# Reading a minibinder's interface, swap by swap

The target is ATP-binding protein 2 of an archaeal mannoside ABC transport system, possibly just one domain of it.

Target sequence: MNNGKELVKVEHLTKIFTSGLIGGFEIRAVDDVSFTINEGEIVSLVGESGSGKTTIGKLILRLIQPTSGRILFKGEDILQFDKKKLKTYYYKQVQAVFQDPFASFNPLHKVDRAFDLVFRSFLRDVSEDEKKELVEKALESVGLNPREVLGKYPHQFSGGQLQRILIARALLVRPSLLIADEAVLRKTFSIFLKFKKADWLGESFPRSKQISWK

The site spans helices, strands and loops, mixing hydrophobic side chains with lysines and arginines. The binder is a helical protein of 91 residues.

Starting binder: MSDEEDTDELFEKAFSYASKEFIEEIRNLFELFKDDLDIFLYKLSILMDINMSGFSSGAQQFFYKLFDILEEGVSEEEIEEILDEFEEELE

Structure prediction before any mutation:
């Protein structure tokens, strides 16, 4: 149950893209990849530049579908999830944070907007008072003062602060899996050790595991 | 590569692949969630976060503007037209 409980199992995952402008140019972005992620693990995907790590992330996020193979989440094939299960369950369970926090924010909008869309998408029946409390707690959990964050624009923050805001957004729905670049994962892990908020990712203390392919 | 024009053609193919893939991903998300604009926009925001650093500044500004227009509440038919137009420009 504890450290050995399977969360994600990837089996013979392959993704091939075909260029539409050239008519037949194929790229095997992911080529027969298999691995398992257990609850409480931090898993690093290691490969050469262009080895399909971003594509594997898109596949697990169910943003795209594989050419062949399958992905199991808690024993269920995510390709068999219908639209309702995706939006009411899977998309909440699997969240992502990426390395370039400035690319995640439109500079013409306040950072608050990042939280608004989460509520409209996943937490629709939460009162305005509950929304405020949830956002404040999420920001505090990543070491930020809500009064110094809310109402401000991206240029008023460092990249590290913006990254913490994105982590807070991801944790708002209490996901079972957080997908991120290695640098973001190590920063997220350091935050949890410092602030002891491990219950957002499960009961077990995280263990690291490295997966590689050529 | 035999000459500069052949090199440009290969370069165009590589960029076209990335652009076409991104638009196809947006289209597929829209077709799946066109009855739930908030879910569509949320997943679109994630897809943008993944892809935007690889685009030119002009392309980034275009997709930020597109996202704002979509969030202001355009009709499903208007979204279809926007996506159709962009797909035509990539061909």
């Amino acid at each position: 149950m504890n450290n050995g409980k399977e969360l994600v199992k990837v089996e013979h995952l392959t993704k091939i893209f075909t260029s539409g402008l050239i008519g037949g140019f194929e790229i095997r972005a992911v080529d027969d990849v298999s691995f398992t992620i257990n609850e409480g693990e931090i898993v690093s995907l290691v490969g050469e530049s262009g080895s399909g790590k971003t594509t594997i992330g898109k596949l697990i996020l169910r943003l795209i579908q594989p050419t062949s193979g399958r992905i199991l989440f808690k024993g269920e094939d995510i390709l068999q999830f219908d639209k309702k299960k995706l939006k009411t369950y899977y998309y909440k369970q699997v969240q992502a944070v990426f390395q370039d926090p400035f690319a995640s924010f439109n500079p013409l909008h306040k950072v608050d907007r990042a939280f608004d869309l989460v509520f409209r998408s996943f937490l629709r029946d939460v009162s305005e008072d509950e929304k405020k409390e949830l956002v404040e707690k999420a920001l505090e959990s990543v070491g930020l003062n809500p009064r110094e964050v809310l109402g401000k624009y991206p240029h008023q923050f460092s990249g590290g602060q913006l990254q913490r805001i994105l982590i807070a957004r991801a944790l708002l729905v209490r996901p079972s899996l957080l997908i991120a670049d290695e640098a973001v994962l190590r920063k997220t892990f350091s935050i949890f050790l410092k602030f002891k908020k491990a219950d957002w990712l499960g009961e077990s203390f995280p263990r690291s595991k490295q997966i590689s392919w050529k | 590569m035999s000459d500069e024009e052949d090199t440009d053609e290969l370069f165009e193919k590589a960029f076209s692949y990335a652009s076409k893939e991104f638009i196809e991903e947006i289209r597929n998300l829209f077709e799946l969630f066109k009855d739930d604009l908030d879910i569509f926009l949320y997943k679109l925001s994630i897809l943008m976060d993944i892809n935007m650093s690889g685009f030119s500044s002009g392309a980034q500004q275009f997709f930020y503007k597109l996202f704002d227009i979509l969030e202001e509440g355009v009709s499903e038919e208007e979204i279809e037209e926007i996506l159709d137009e962009f797909e035509e420009e990539l061909e």

All structures and binding changes here are computed, not observed. Each mutant is compared with the reference, the best design so far, and its swaps are kept only if it improves on it. Swapped residues belong to the binder, and their contact partners to the target.

## K20H and D49S

Lys20 grazes target Gly20, while Asp49 bonds to Ser104 and Arg169. Do these swaps make the binder less effective?

Result: No, it is predicted to be about equally effective. His20 meets Leu21, and Ser49 rests on Ser104 without the Arg169 salt bridge, which therefore seems dispensable.

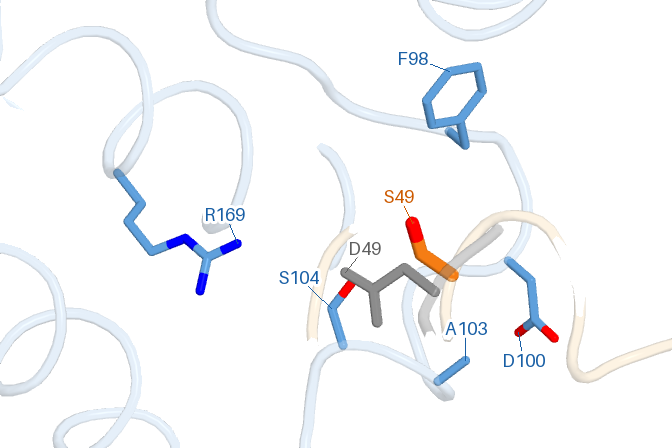
D49S near target Ser104 and Arg169, with the old side chain gray, the new one orange and target residues blue. These views use one predicted model apiece and draw its polar contacts as dashes; the text follows the consensus of the predictions, so the two can differ.

## I39Q and Y42L

In helix 2, Ile39 lies against target Lys87, Tyr91, Ser121 and Phe122. Tyr42 touches Leu117, Val118 and Phe122 and hydrogen-bonds to Gln95. Is binding predicted to drop?

Result: Yes, sharply. Gln39 bonds to the Lys87 backbone but leaves Tyr91, and Leu42 loses Gln95. This greasy patch may want both a nonpolar side chain and a ring.

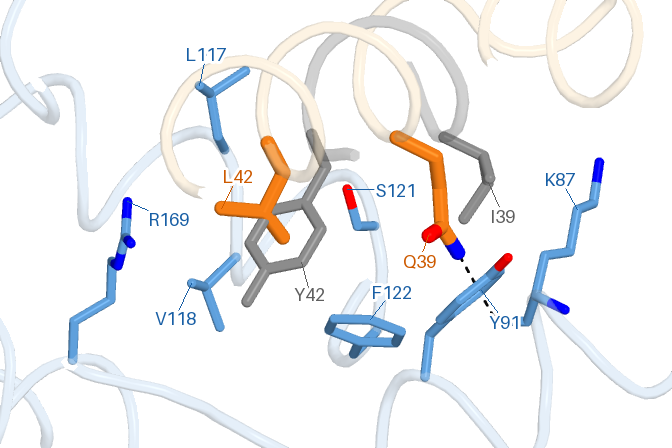
I39Q and Y42L among target Tyr91, Leu117 and Phe122.

## I50K and Y64F

Ile50 sits against target Lys58 and Phe98, and Tyr64 against Asn106 and Pro107. Does binding tighten or loosen?

Result: It loosens greatly in the model. Lys50 pairs with Asp181, and Phe64 adds Phe105. Even with that salt bridge, a long, charged side chain may fit poorly beside Phe98.

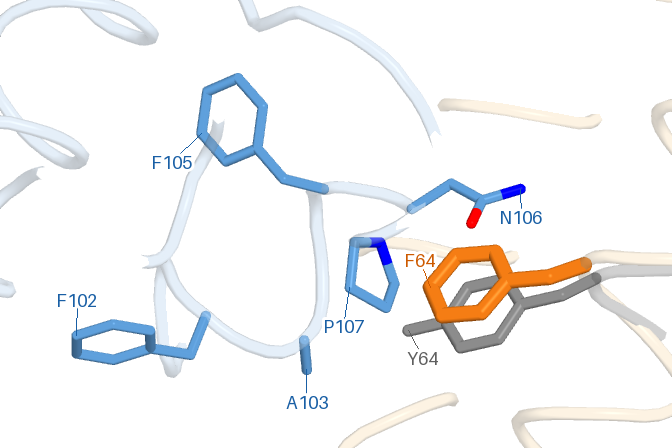
Y64F beside target Phe105, Asn106 and Pro107.

## I46L, D68E and E91K

Ile46 brushes target Leu61, Leu63, Phe98 and Arg169. Asp68 bonds to Asn106, His109 and Arg113, while binder Glu91 has no lasting partner. Good or bad for binding?

Result: Bad, by prediction. Leu46 settles on Leu63, Lys91 stays free, and Glu68 keeps only His109. The longer acid may miss the geometry that suits aspartate.

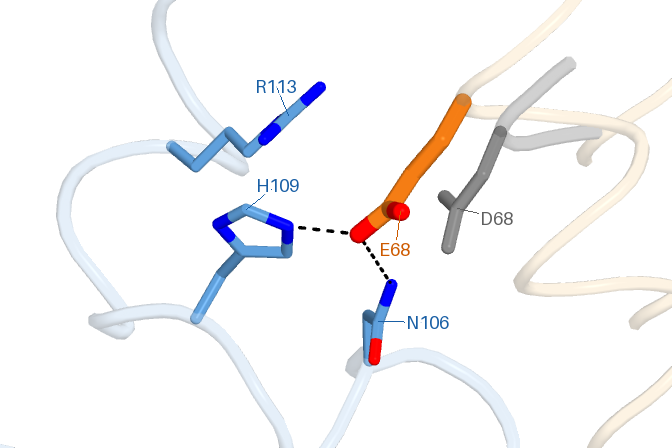
D68E near target Asn106, His109 and Arg113.

## D36W and D38Q

Asp36 forms salt bridges with target Lys87 and Arg124, and Asp38 with Arg120. Where does this mutant land relative to the reference?

Result: Far below it in predicted binding, with no reliable placement on the target. Removing two acids from a positively charged rim is a plausible cause, as is tryptophan's bulk.

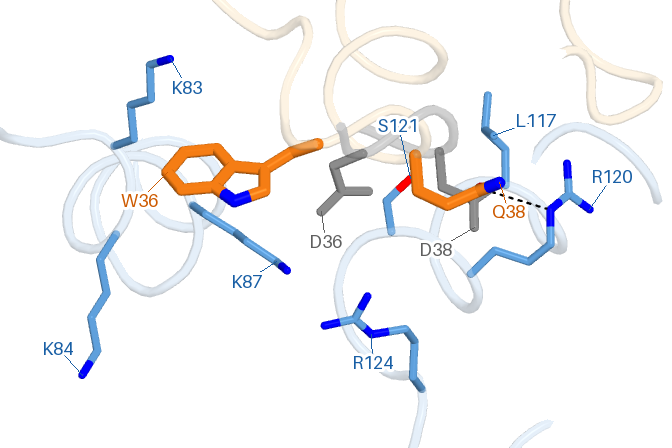
D36W and D38Q near target Lys87, Arg120 and Arg124.

## Y17P, Y42F and K43R

Tyr17 touches target Phe17, Ser19 and Ile27. Tyr42 bonds to Gln95, and Lys43 to the Leu61 backbone. Should you expect binding to change?

Result: No, it is predicted to stay about level. Pro17 loses contact, Phe42 keeps the hydrophobic patch, and Arg43 preserves lysine's interactions. At 42, the ring seems to matter more than the hydroxyl.

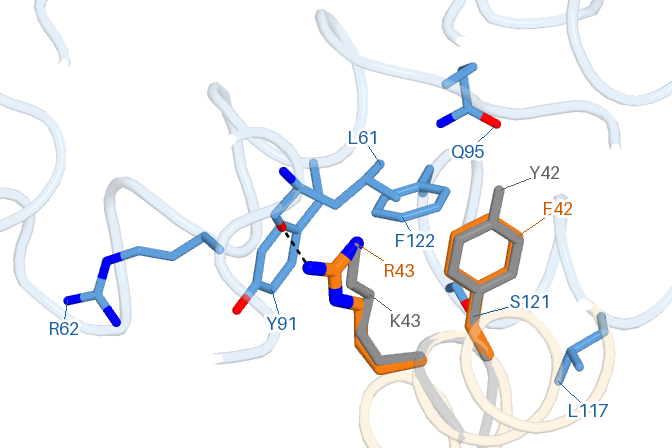
Y42F and K43R near target Leu61, Gln95 and Phe122.

## F67Y and E91N

Phe67 leans on target Arg113, and binder Glu91 is unengaged. Do these swaps weaken the binder?

Result: Yes, it is predicted to be less effective. Tyr67 still leans on Arg113 and Asn91 remains free, so these contacts offer no explanation.

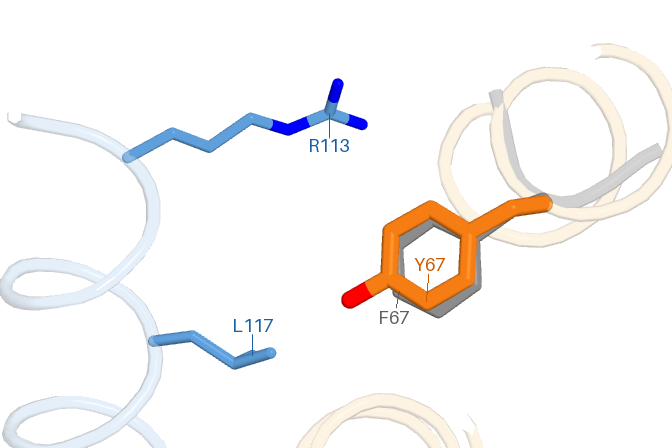
F67Y beside target Arg113 and Leu117.

## D49G and I50A

Asp49 engages target Ser104 and Arg169, and Ile50 touches Lys58 and Phe98. Suppose both shrink. Does binding fall?

Result: No, it is predicted to rise, making this the new reference. Gly49 forms a backbone-to-backbone hydrogen bond with Asp100, Ala50 retains Phe98, and binder Ser45 gains a bond to Ser104. Smaller residues probably let helix 2 approach this loop more closely.

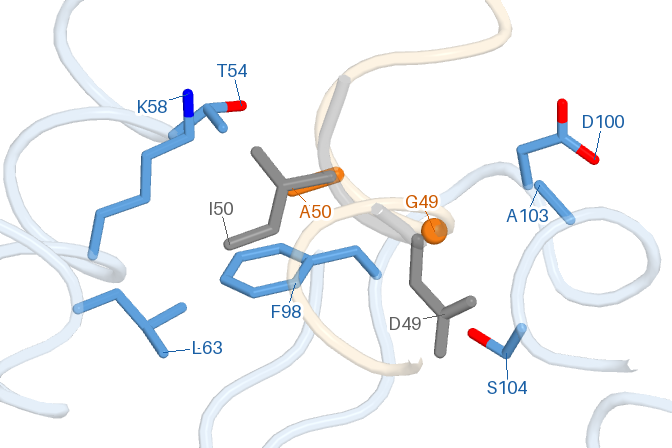
D49G and I50A near target Phe98, Asp100 and Ser104.

## D38P and K43L

Asp38 pairs with target Arg120. Lys43 lies along Leu63 and Tyr91 and bonds to the Leu61 backbone. Tighter or looser?

Result: Looser, in the model. Pro38 and Leu43 still touch the target, but the salt bridge and lysine's hydrogen bond are gone. Nonpolar contact apparently cannot replace them.

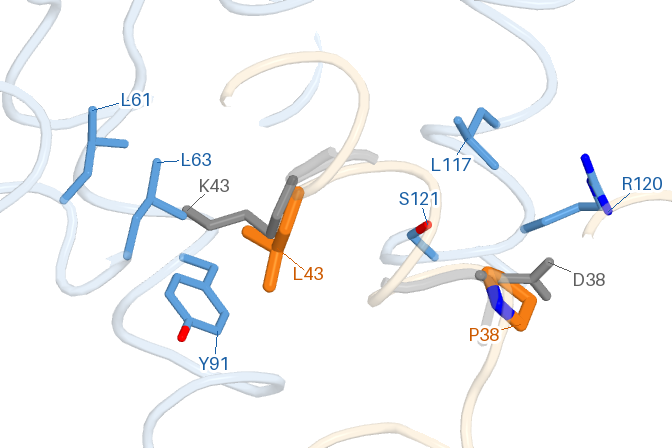
D38P and K43L near target Leu61, Tyr91 and Arg120.

## D38G and I39R

Asp38 pairs with target Arg120, and Ile39 nestles by Tyr91 and Phe122. Do the swaps help or harm?

Result: They are predicted to harm binding greatly. Gly38 loses the salt bridge. Arg39 finds backbone hydrogen bonds but leaves both rings and nears Arg124, which probably repels it.

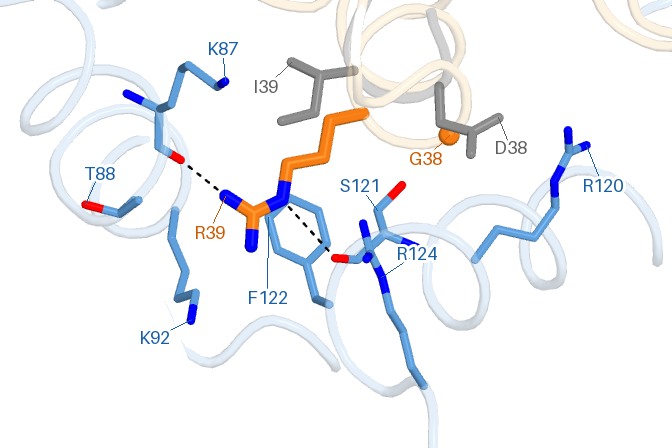
D38G and I39R near target Arg120, Phe122 and Arg124.

## Y17D and E31F

In helix 1, Tyr17 now contacts target Thr18, Ser19 and Gly20, while Glu31 skims Lys83. Above or below the reference?

Result: About on par in predicted binding. Neither new residue holds a contact. As with Y17P, losing the tyrosine's contacts seems to cost little.

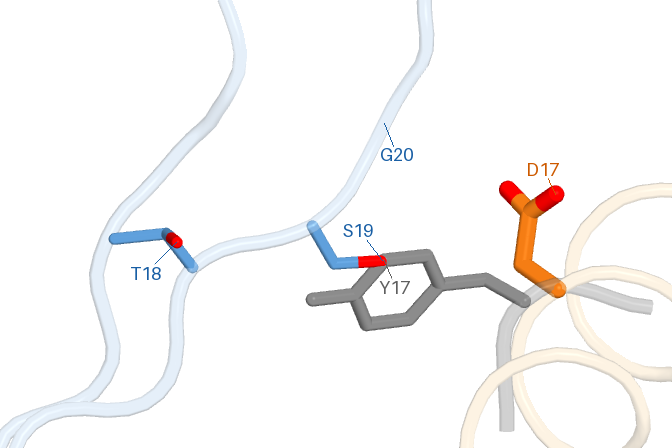
Y17D beside target Thr18, Ser19 and Gly20.

## Y42V and A50W

Tyr42 spans target Gln95, Leu117, Val118, Phe122 and Arg169, and Ala50 touches Phe98. Does binding stay intact?

Result: No, it is predicted to worsen greatly, and the model cannot place the binder with confidence. Valine may underfill one space while tryptophan crowds the other.

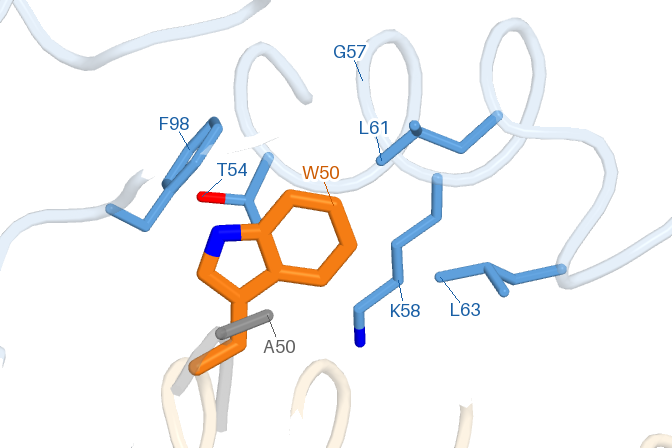
A50W among target Lys58, Leu61 and Phe98.

## G49Q and Y64V

Gly49 bonds to the target Asp100 backbone, and Tyr64 covers Phe102, Ala103 and Pro107. Is this mutant less effective?

Result: Yes, by prediction. Gln49 bonds to Ser104 and the Phe98 backbone but loses Asp100, and Val64 keeps only Pro107. Either the lost backbone bond or the reduced coverage could be responsible.

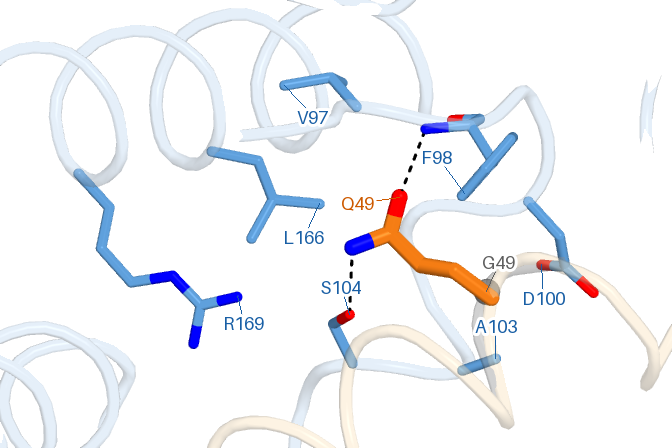
G49Q near target Phe98, Asp100 and Ser104.

## D38G, K43M and E71R

Asp38 pairs with target Arg120, Lys43 bonds to the Leu61 backbone, and Glu71 engages Asn106 and Arg113. Is binding predicted to drop?

Result: Yes, it is. Gly38 and Met43 lose those polar links, and Arg71 sits near Arg113 and Arg120, where like charges probably repel.

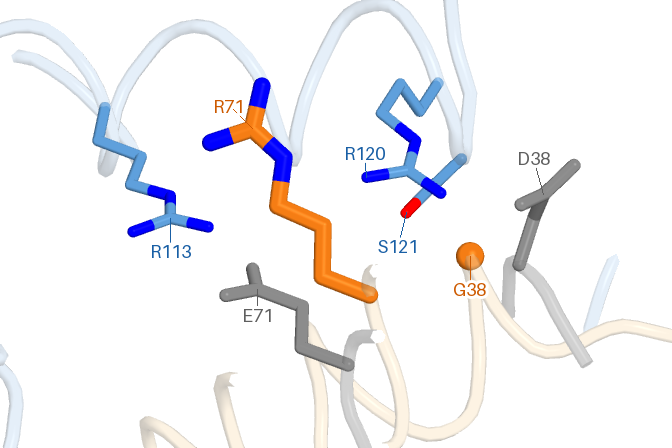
E71R and D38G near target Arg113 and Arg120, with the old binder laid onto the new pose.

## L41V and E71D

Leu41 touches target Leu117, and Glu71 bonds to Asn106 and Arg113. Does shortening both tighten or loosen binding?

Result: It tightens in the model, and this mutant becomes the reference. Val41 keeps Leu117, while Asp71 keeps both partners and adds a backbone hydrogen bond with Arg113. The shorter pair may seat more snugly.

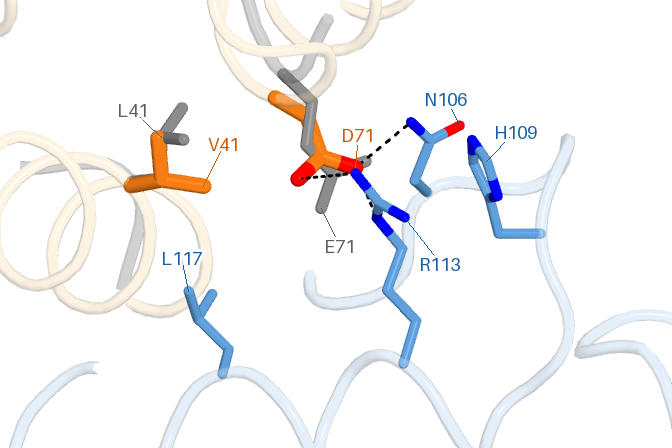
L41V and E71D near target Asn106, Arg113 and Leu117.

## F33E, I46V and S53K

Phe33 rests on target Tyr91 and Ile46 on Phe98, while Ser53 has a backbone hydrogen bond with Asp100. Good or bad for binding?

Result: Good, by prediction, so all three swaps enter the reference. Glu33 hydrogen-bonds to Tyr91, Val46 retains Phe98, and Lys53 lies along Gln99. Binder Lys43 also gains a bond to Tyr91. That polar network may help, though no swap is tested alone.

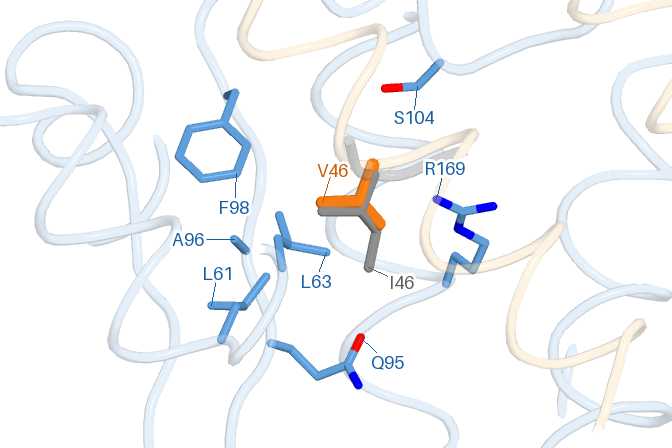
I46V near target Leu61, Leu63 and Phe98.

## M48E and D68M

Met48 touches target Ala103. Asp68 hydrogen-bonds to Asn106 and touches Leu108. Where does this mutant land?

Result: Below the reference in predicted binding. Glu48 stays by Ala103, whose methyl group offers a charge no partner. Met68 adds Pro107 but loses the Asn106 bond. Either could contribute.

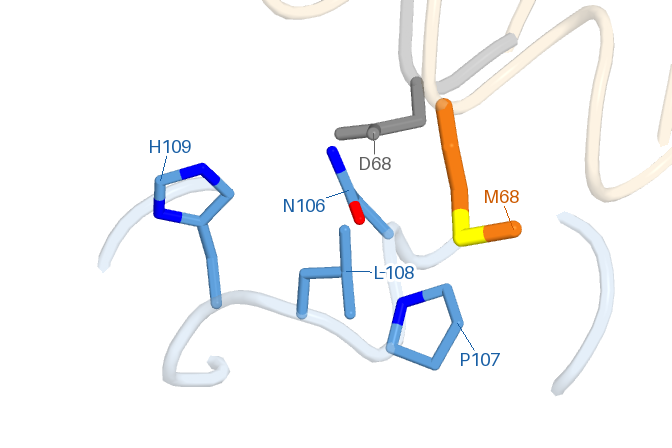
D68M beside target Asn106, Pro107 and Leu108.

## The resulting binder

The best design carries F33E, L41V, I46V, D49G, I50A, S53K and E71D. It is predicted to bind far better than the start, with a confidently modelled interface.

Its sequence: MSDEEDTDELFEKAFSYASKEFIEEIRNLFELEKDDLDIFVYKLSVLMGANMKGFSSGAQQFFYKLFDILDEGVSEEEIEEILDEFEEELE

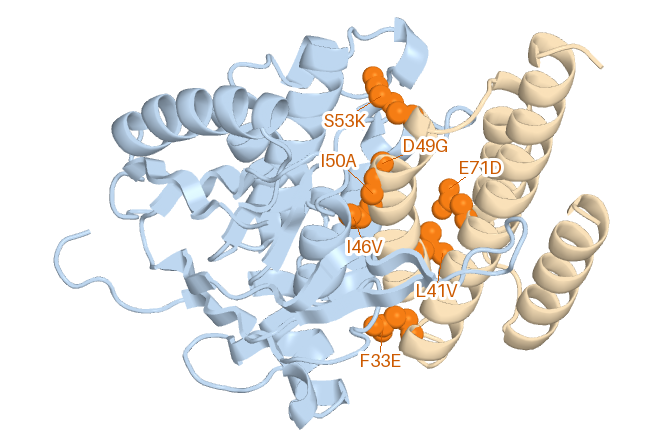
The final complex, with the target pale blue, the binder pale orange and the changed side chains as orange spheres.

## What this target wants

Because the swaps come in groups, these preferences are inferences. The predictions favor a hydrophobic anchor on helix 2: Ile39 and an aromatic ring at 42, against target Tyr91, Leu117, Val118 and Phe122. Nearby, they favor lysine or arginine at 43, able to bond to the target backbone, and the best design offers Glu33 to target Tyr91.

Along target Phe98 to Ser104, they favor compact residues: Val46, Gly49 and Ala50. Acids at binder positions 36, 38 and 71 complement target Arg124, Arg120 and Arg113. In helix 3, Asp68 bonds to target Asn106 and Tyr64 covers Pro107. Binder position 17 appears tolerant.

The predictions argue against polar residues at 39, aliphatic ones at 42 or 43, bulk at 50, and stripping or reversing the charges that face the target's arginines.